# Side-chain replacements in a minibinder for an Acinetobacter ABC system component

The target was the middle component of a three-component ABC system from Acinetobacter, or possibly one domain of it. Its site was a largely helical surface, with hydrophobic side chains set among polar and charged ones.

Target sequence: MNIWLNRPIEVRNLLNPAFCALNIYHAIKEYERVSGKGMPFSISLLVLPLCLHEPTSSYLLSKNRTFFLKNITNNPLIIAGLNKRVNDFNLFTIESISFLLHVNAIFIDDKGMLNTNKIKLKKLNIIGKSSQEKLKVATYLGKQLAKINDRSTIYMSLGIKP

Starting binder, 76 residues: SEEEAKKAAKKLKKQIKKLLKKAGSSDSAKQAAFAAIIQLLVNFIRIYFLGDELIGEILKELAKSKEFKEALKARR

Predicted starting complex, target first:
């Protein structure tokens, strides 16, 4: 049982498939823009557990600067329980990727990496300010993870799966 | 090794196809198949540490599968 499904309606709206897919789409798009390459699947698994975790998203909005990994790893509110949060969100991430592939918003290249197509997913104008802030964090994550562009370094730095 | 990961990815693809085929038309069986497929994909990454290239190939094939699309819809 995933505890995220038992949360108040406003949190459950953040977990709806369209919103989760939108966050992942924008993270992939920014990853491509910054790295010149598609996003590895393993990096895509990190987007939702970071951007949809309220303490993490609040911190990243206030610390939208260089030293990304140092800022994350020095914050116990972010690092504590992160491995479990990644595991809890894997279902939503894969569901989101499947949806994006189905609607042709993303494709998988010859190296097996996630890329966006030149179609536009509408911004959800009716979502609240908190949801829009999470989209900004997802985009920021795409940028910062692309700057590192090394899935092993990212995973080891975050203490996710030795 | 890379060769072991490639063999495991082919086996994983066959396991996924079998799960989708056995699910039939029942919504509850399709939901169970979807959950099992997710667990298999996650376990593959865990065992073969960041086997993204191989998972990407499997996801590409799954995106074309009508059975997987039906399981995804039944998830809701």
């Amino acid at each position: 049982m995933n505890i995220w499904l038992n949360r108040p309606i406003e949190v459950r709206n953040l977990l709806n498939p369209a919103f989760c897919a939108l966050n992942i789409y924008h993270a992939i798009k920014e990853y491509e823009r910054v790295s010149g390459k598609g996003m590895p699947f393993s990096i895509s698994l990190l987007v939702l557990p970071l951007c949809l975790h309220e303490p993490t998203s609040s911190y990243l909005l206030s610390k939208n600067r260089t030293f990304f990994l140092k800022n994350i790893t020095n914050n116990p509110l972010i690092i504590a329980g992160l491995n479990k949060r990644v595991n809890d969100f894997n279902l939503f991430t894969i569901e989101s990727i499947s949806f994006l592939l189905h609607v042709n918003a993303i494709f998988i290249d010859d190296k097996g990496m996630l890329n966006t197509n030149k179609i536009k997913l509408k911004k959800l104008n009716i979502i609240g300010k908190s949801s829009q802030e999470k989209l900004k964090v997802a985009t920021y994550l795409g940028k910062q993870l692309a700057k590192i562009n090394d899935r092993s370094t990212i995973y080891m730095s975050l203490g996710i799966k030795p | 090794s890379e060769e072991e990961a490639k063999k495991a990815a082919k086996k994983l693809k066959k396991q996924i196809k079998k799960l989708l085929k056995k699910a039939g038309s029942s919504d509850s069986a399709k939901q169970a198949a979807f959950a099992a497929i997710i667990q298999l994909l996650v376990n593959f990454i865990r065992i073969y540490f960041l086997g993204d290239e191989l998972i990407g190939e499997i996801l590409k094939e799954l995106a074309k599968s009508k059975e997987f699309k039906e399981a995804l819809k039944a998830r809701r």

At the start, binder helix 2 lay against target L91 and I94, helix 3 against target F41, I108 and R151, and helix 4 against target S98 and H102. Below, target residues are always marked as such, and all others belong to the binder.

Every structure and outcome here came from prediction, with no binding measured. Each step modified the best design so far, and its replacements were carried forward only if the variant ranked better.

## Step 1: I38→L/V42→A/L50→M/L72→F

Originally, I38 rested on target L91 and I94, V42 on target N90, and L72 on target E95 and S98, while loop residue L50 only grazed target R151. The variant ranked better and became the best design so far.

M50 formed a backbone hydrogen bond to target R151 and lay against target S152 and Y155. F72 covered target S98, F99 and H102, L38 added target E95, and A42 made only light contact. Elsewhere, K60 gained a salt bridge to target D110. Fuller packing by the loop and helix 4 probably helped, although no replacement was tested alone.

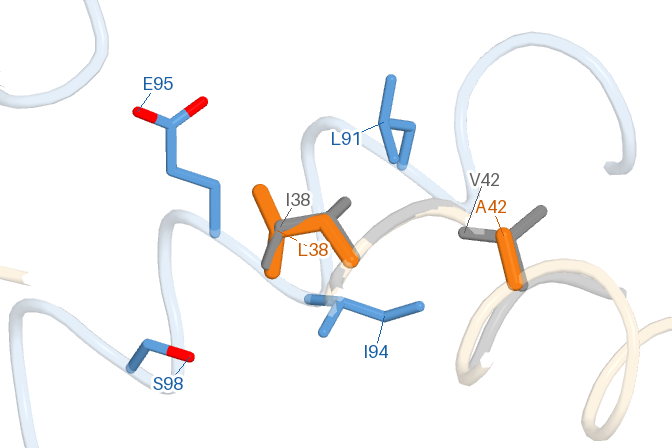
I38→L/V42→A near target L91, I94 and E95, with the old binder laid onto the new pose (old side chains gray, new orange, target blue). Dashes in these pictures mark polar contacts in a single prediction; some don't hold up in repeat predictions, and the text doesn't count them.

## Step 2: M50→E/L59→Q/F72→L

M50 had touched target R151, S152 and Y155, L59 in helix 3 target F41 and I108, and F72 target S98, F99 and H102. Replacing all three gave a far worse design. The binder could not be placed reliably, so its new contacts were unknown. Putting polar groups at two hydrophobic contact positions was a plausible cause.

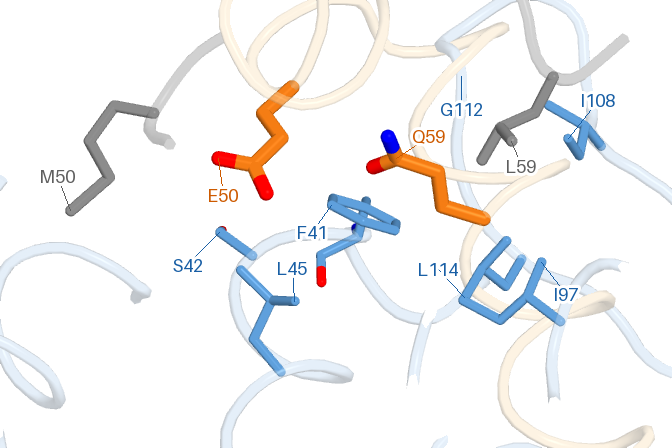
M50→E/L59→Q laid onto the earlier pose, near target F41, S42 and I108.

## Step 3: L20→E

Glutamate replaced a helix 1 leucine that had no stable contact with the target. This variant ranked far worse. E20 made no stable contact either, so the interface offered no explanation. The charge may have disturbed packing among the binder's own helices.

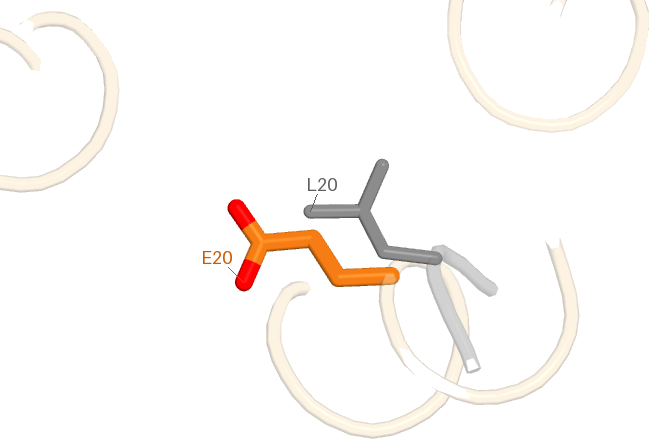
L20→E, with no target residue close enough to draw.

## Step 4: L38→F/M50→Q/F72→Y/R76→K

L38 had sat against target L91, I94 and E95, M50 at target R151 and Y155, and F72 at target F99 and H102. Terminal R76 had no lasting partner. The result was far worse.

F38 traded target L91 for target S98, and Y72 added a hydrogen bond to the backbone of target F99. Q50 merely brushed target R151, and the loop's lost packing and hydrogen bond may have outweighed that addition.

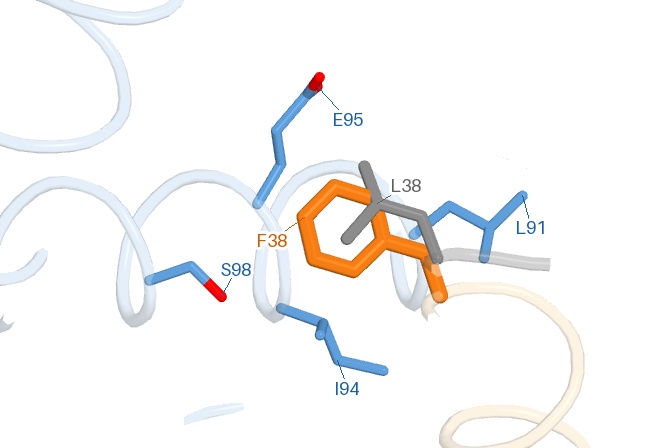
L38→F beside target L91, I94, E95 and S98.

## Step 5: F34→H/Q39→F/R46→Y

Along helix 2, F34 had leaned on target E95, while Q39 skimmed target L91 and R46 skimmed target N87 and P162. The combination ranked far worse.

H34 hydrogen-bonded to target S98 and Y46 settled against target N87 and P162, but F39 remained marginal. F49 lost target K161, and F72 lost target S98. These mixed changes singled out no cause.

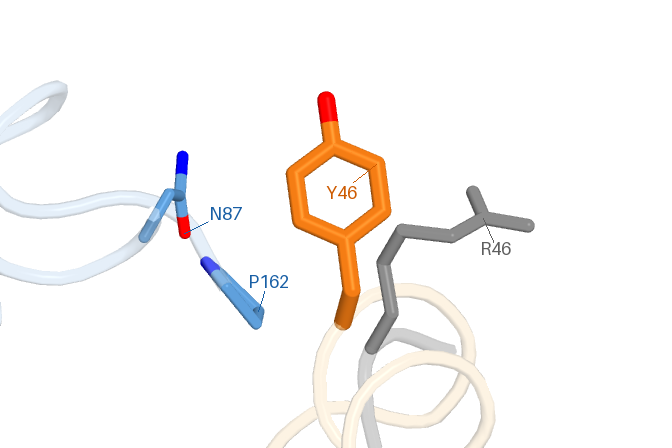
R46→Y beside target N87 and P162.

## Step 6: F49→L/D52→E/F72→L/R76→A

D52, early in helix 3, had hydrogen-bonded to the backbone and side chain of target S42 and formed a salt bridge with target R151. F49 had covered target Y155, K161 and P162, F72 had met target F99 and its neighbors, and R76 had been free. The design fared far worse.

In a shifted pose, E52 kept a hydrogen bond to target S42 but lost the backbone bond and salt bridge. L49 covered less, and L72 moved to target L101. Glutamate's extra methylene may have spoiled a geometry suited to aspartate, though two aromatic rings were also removed.

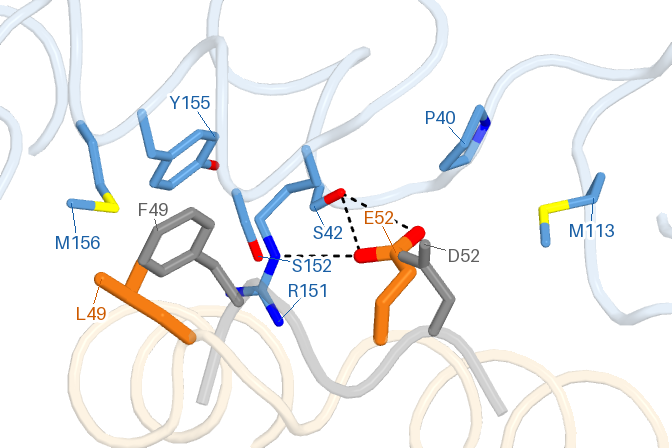
F49→L/D52→E near target S42, R151 and Y155, with the old binder laid onto the new pose.

## Step 7: F34→K/K60→E/R76→A

F34 had contacted target E95, K60 had touched target I108 and paired with target D110, and R76 had lacked a partner. Together the replacements ranked far worse.

K34 gained a salt bridge to target E95, whereas E60 kept its packing but lost the bridge to target D110. Reversing the charge near target D109 and D110 probably introduced repulsion.

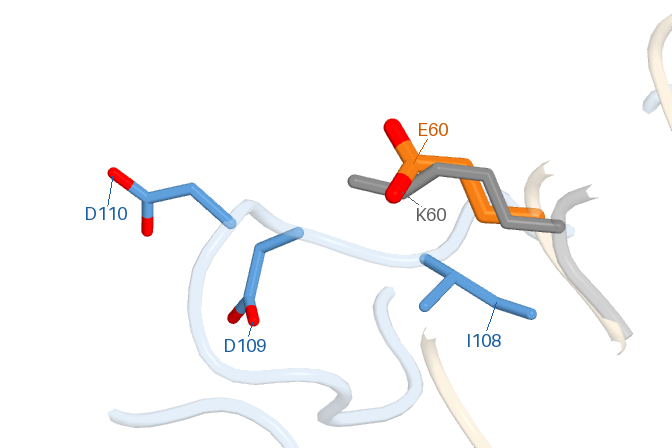
K60→E beside target I108, D109 and D110.

## Step 8: A35→M/I45→V/R46→E

In helix 2, A35 had made no stable contact, I45 had nestled against target F41, L45 and I94, and R46 had grazed target N87 and P162. This variant ranked better, and all three replacements were kept.

V45 met target F41, N90 and I94, while M35 stayed unengaged. E46 lay against target N87 and made a backbone hydrogen bond to target K161. An acid may have suited that lysine's surroundings better than arginine did, but its contribution was not isolated.

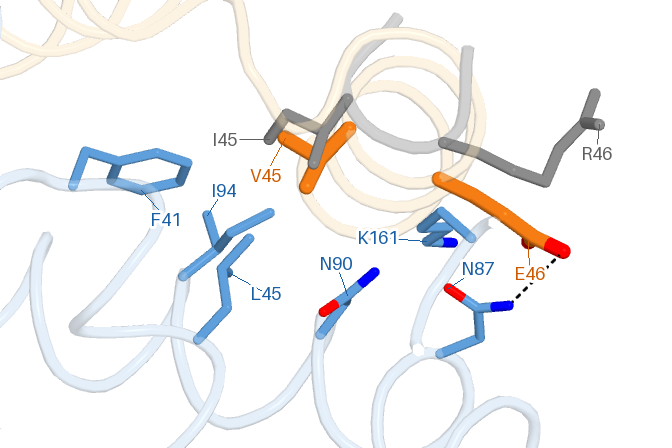
I45→V/R46→E near target F41, N87, I94 and K161.

## Step 9: F34→V/V45→A/F68→L/K69→R

V45 had contacted target F41, N90 and I94, and F68 target S98. F34 and K69 had lightly touched target E95 and H102, respectively. The outcome was far worse.

The binder adopted a different pose, with A45 at target S42 and R151 and neither L68 nor R69 engaged. Shrinking three hydrophobic side chains may have left too little packing to hold the earlier arrangement.

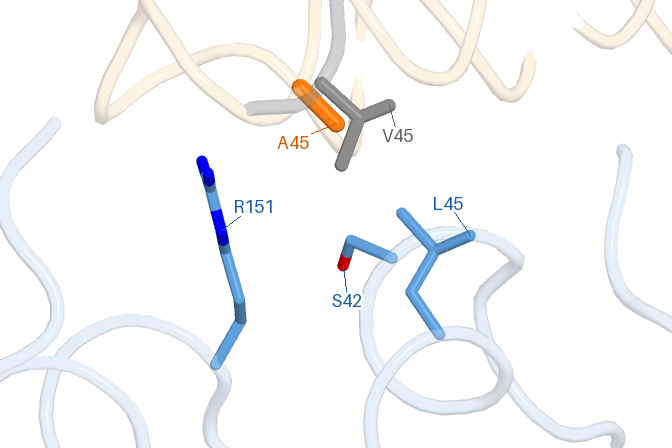
V45→A near target S42, L45 and R151, with the old binder laid onto the new pose.

## Step 10: Q31→M/L41→F/A42→N

L41 had rested on target I94 and A42 on target N90 and L91, while Q31 had no regular partner. The new sequence ranked far worse.

F41 still met target I94, and N42 hydrogen-bonded to target N90, but E46 lost target N87. The larger side chains may have crowded helix 2 against the target.

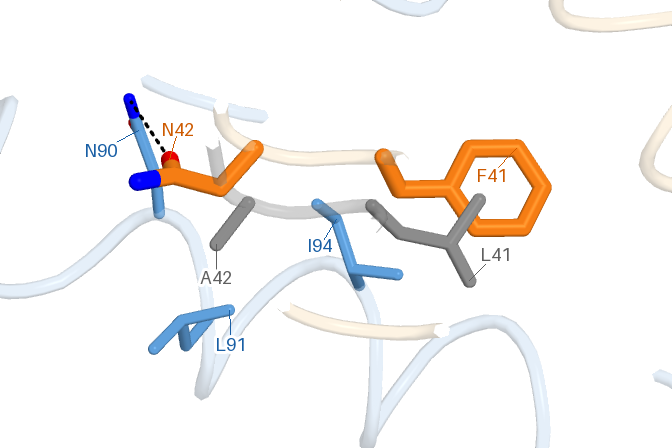
L41→F/A42→N beside target N90, L91 and I94.

## Step 11: L59→Y

Tyrosine replaced the helix 3 leucine that lay against target F41 and I108. It ranked worse.

Y59 kept both partners, added target I97 and L101, and hydrogen-bonded to the backbone of target I94. However, L38 lost target L91 and M50 lost target Y155, suggesting that the ring was accommodated at the expense of fit elsewhere.

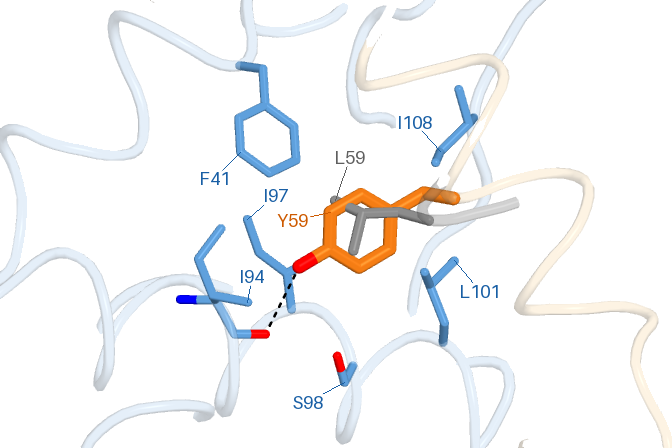
L59→Y among target F41, I94, I97, L101 and I108.

## Step 12: F49→P

Proline replaced the loop phenylalanine that touched target Y155 and K161. The design ranked better, and P49 was carried forward.

Both P49 and neighboring M50 now rested on target P162. Proline restricts the backbone, so it may have favored a loop shape that fitted this surface, something leucine in step 6 could not offer.

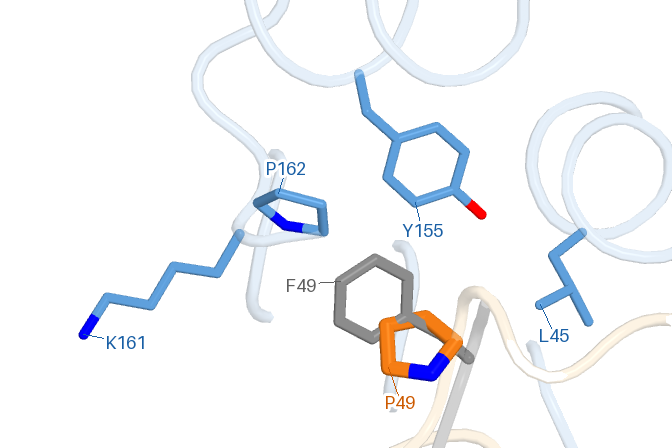
F49→P near target Y155, K161 and P162.

## Step 13: I58→L

I58 in helix 3, which had no persistent target contact, was exchanged for its isomer. The variant ranked worse.

L58 was likewise unengaged. D52 gained packing against target P40 and R151, while E53 lost target K111. These contacts did not clearly explain the result, which may have reflected packing within the binder.

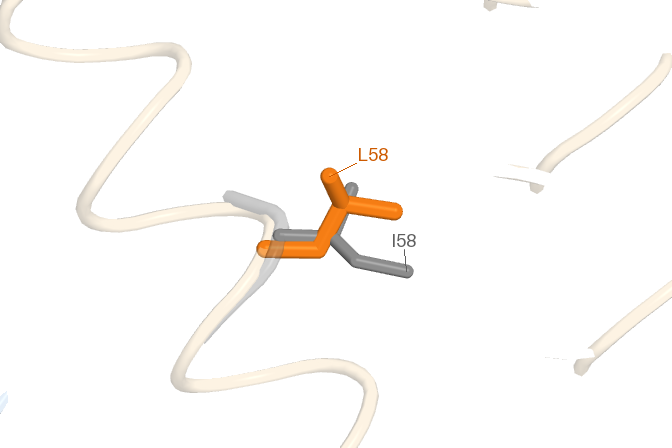
I58→L, with no target residue near enough to show.

## Step 14: K6→R/E53→A/A74→M

Of these positions, only E53 in helix 3 had a steady partner, target K111. The set ranked far worse.

None of the new residues engaged the target, and the pose shifted. M35 moved onto target I94 and E95, while L38, L41 and A42 each lost contacts. Glutamate near the target lysine may have helped keep the binder aligned.

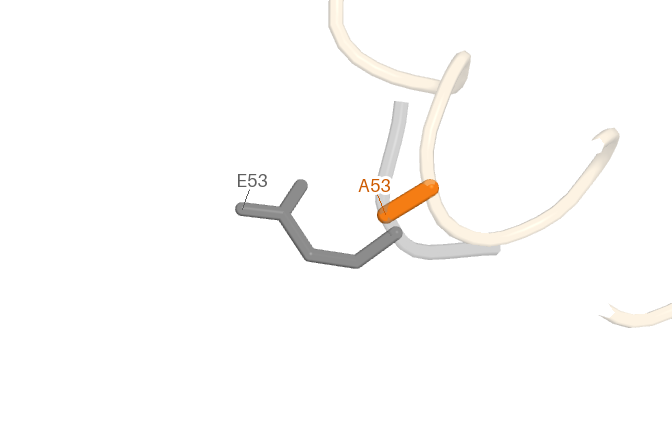
E53→A, with the old binder laid onto the new pose and no target residue close enough to draw.

## Step 15: L19→V/E53→A/E57→K

E53 had touched target K111, whereas L19 and E57 had no stable target contacts. This design also ranked far worse.

A53 lost its partner, and helix 2 contacts rearranged as in step 14. The repetition pointed to the shared E53→A, although that replacement was never tested alone.

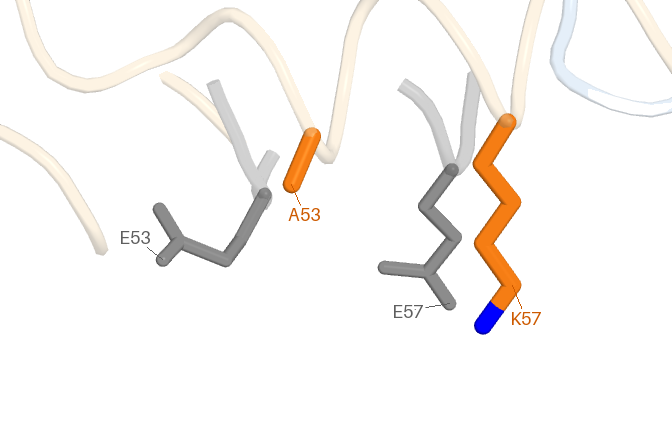
E53→A/E57→K, with the old binder laid onto the new pose and no target residue within drawing range.

## Step 16: L38→V/A42→F/V45→Q/F72→H

L38 and A42 had flanked target L91, V45 had fitted against target F41, L45, N90 and I94, and F72 had covered target F99 and H102. The replacements produced a far worse design.

The pose shifted, Q45 made only glancing contacts, and F42 lay on target N87 and N90. V38 and H72 stayed near their old partners, but M50 lost its hydrogen bond to target R151. A polar amide in a hydrophobic patch and added bulk at position 42 were likely contributors.

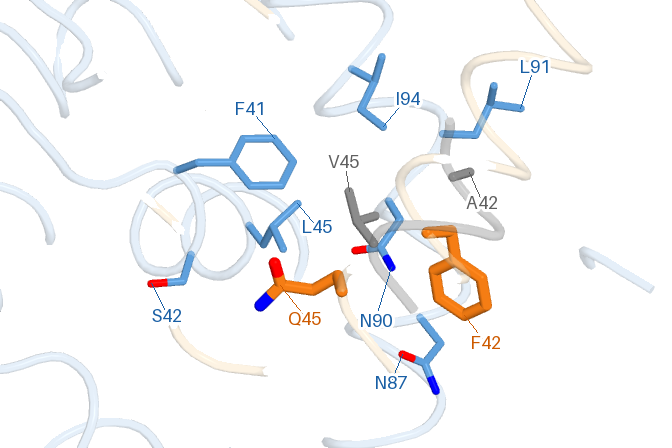
A42→F/V45→Q near target F41, L45, N87, N90 and I94.

## Step 17: E53→R/G56→A/F68→M/R75→L

E53 had contacted target K111. The other contacts had been faint: G56 with target I108 and G112, F68 with target S98, and R75 with target E95 and F99. The variant ranked worse.

A56 packed more closely, but R53 scarcely reached target K111, and M68 and L75 were disengaged. V45 lost target N90 and I94, and M50 lost its backbone hydrogen bond. Like charges at position 53 and target K111, or the added methyl at 56, may have loosened the fit.

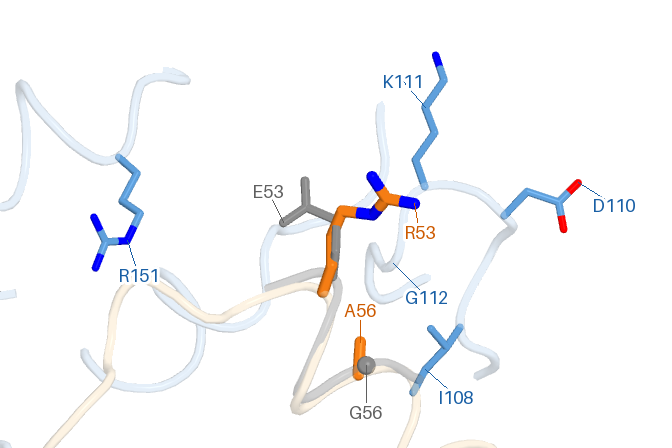
E53→R/G56→A near target I108, K111 and G112.

## The resulting design

The best design overall came from step 12 and ranked far better than the start, with a confidently predicted interface. It carried A35→M/I38→L/V42→A/I45→V/R46→E/F49→P/L50→M/L72→F.

Final sequence: SEEEAKKAAKKLKKQIKKLLKKAGSSDSAKQAAFMAILQLLANFVEIYPMGDELIGEILKELAKSKEFKEAFKARR

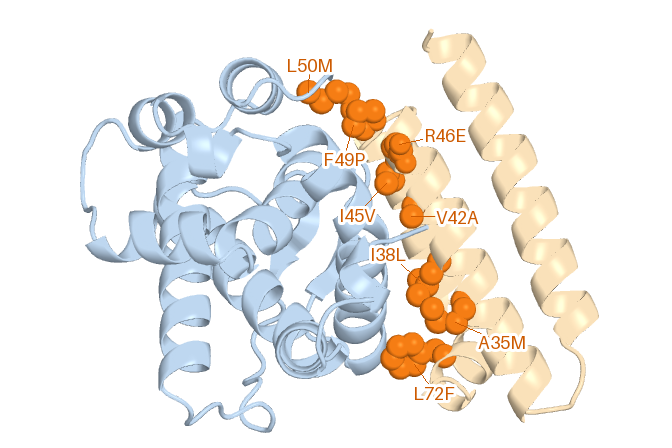
The final complex, with the target pale blue, the binder pale orange and side chains that differ from the start as orange spheres.

## What the predictions favored

On helix 2, the predictions favored compact aliphatic side chains, L38, L41, A42 and V45, over target F41, L91 and I94, with E46 beside target N87. In the loop, they favored P49 against target P162 and M50 against target R151 and Y155. Only P49 was shown to help on its own.

On helix 3, they favored short, acidic D52 at target S42 and R151, E53 beside target K111, K60 paired with target D110, and L59 against target F41 and I108. Aromatic F72 on helix 4 covered target F99 and H102.

Changes to avoid, inferred mostly from combined replacements, included bulk at 41, 42 or 59, polar residues at 45 or 50, a longer acid at 52, and lost or reversed charge at 53 or 60. The predictions also favored preserving L20 and I58, which probably supported the fold, and an extra hydrogen bond was no guarantee of a better design when existing packing was lost.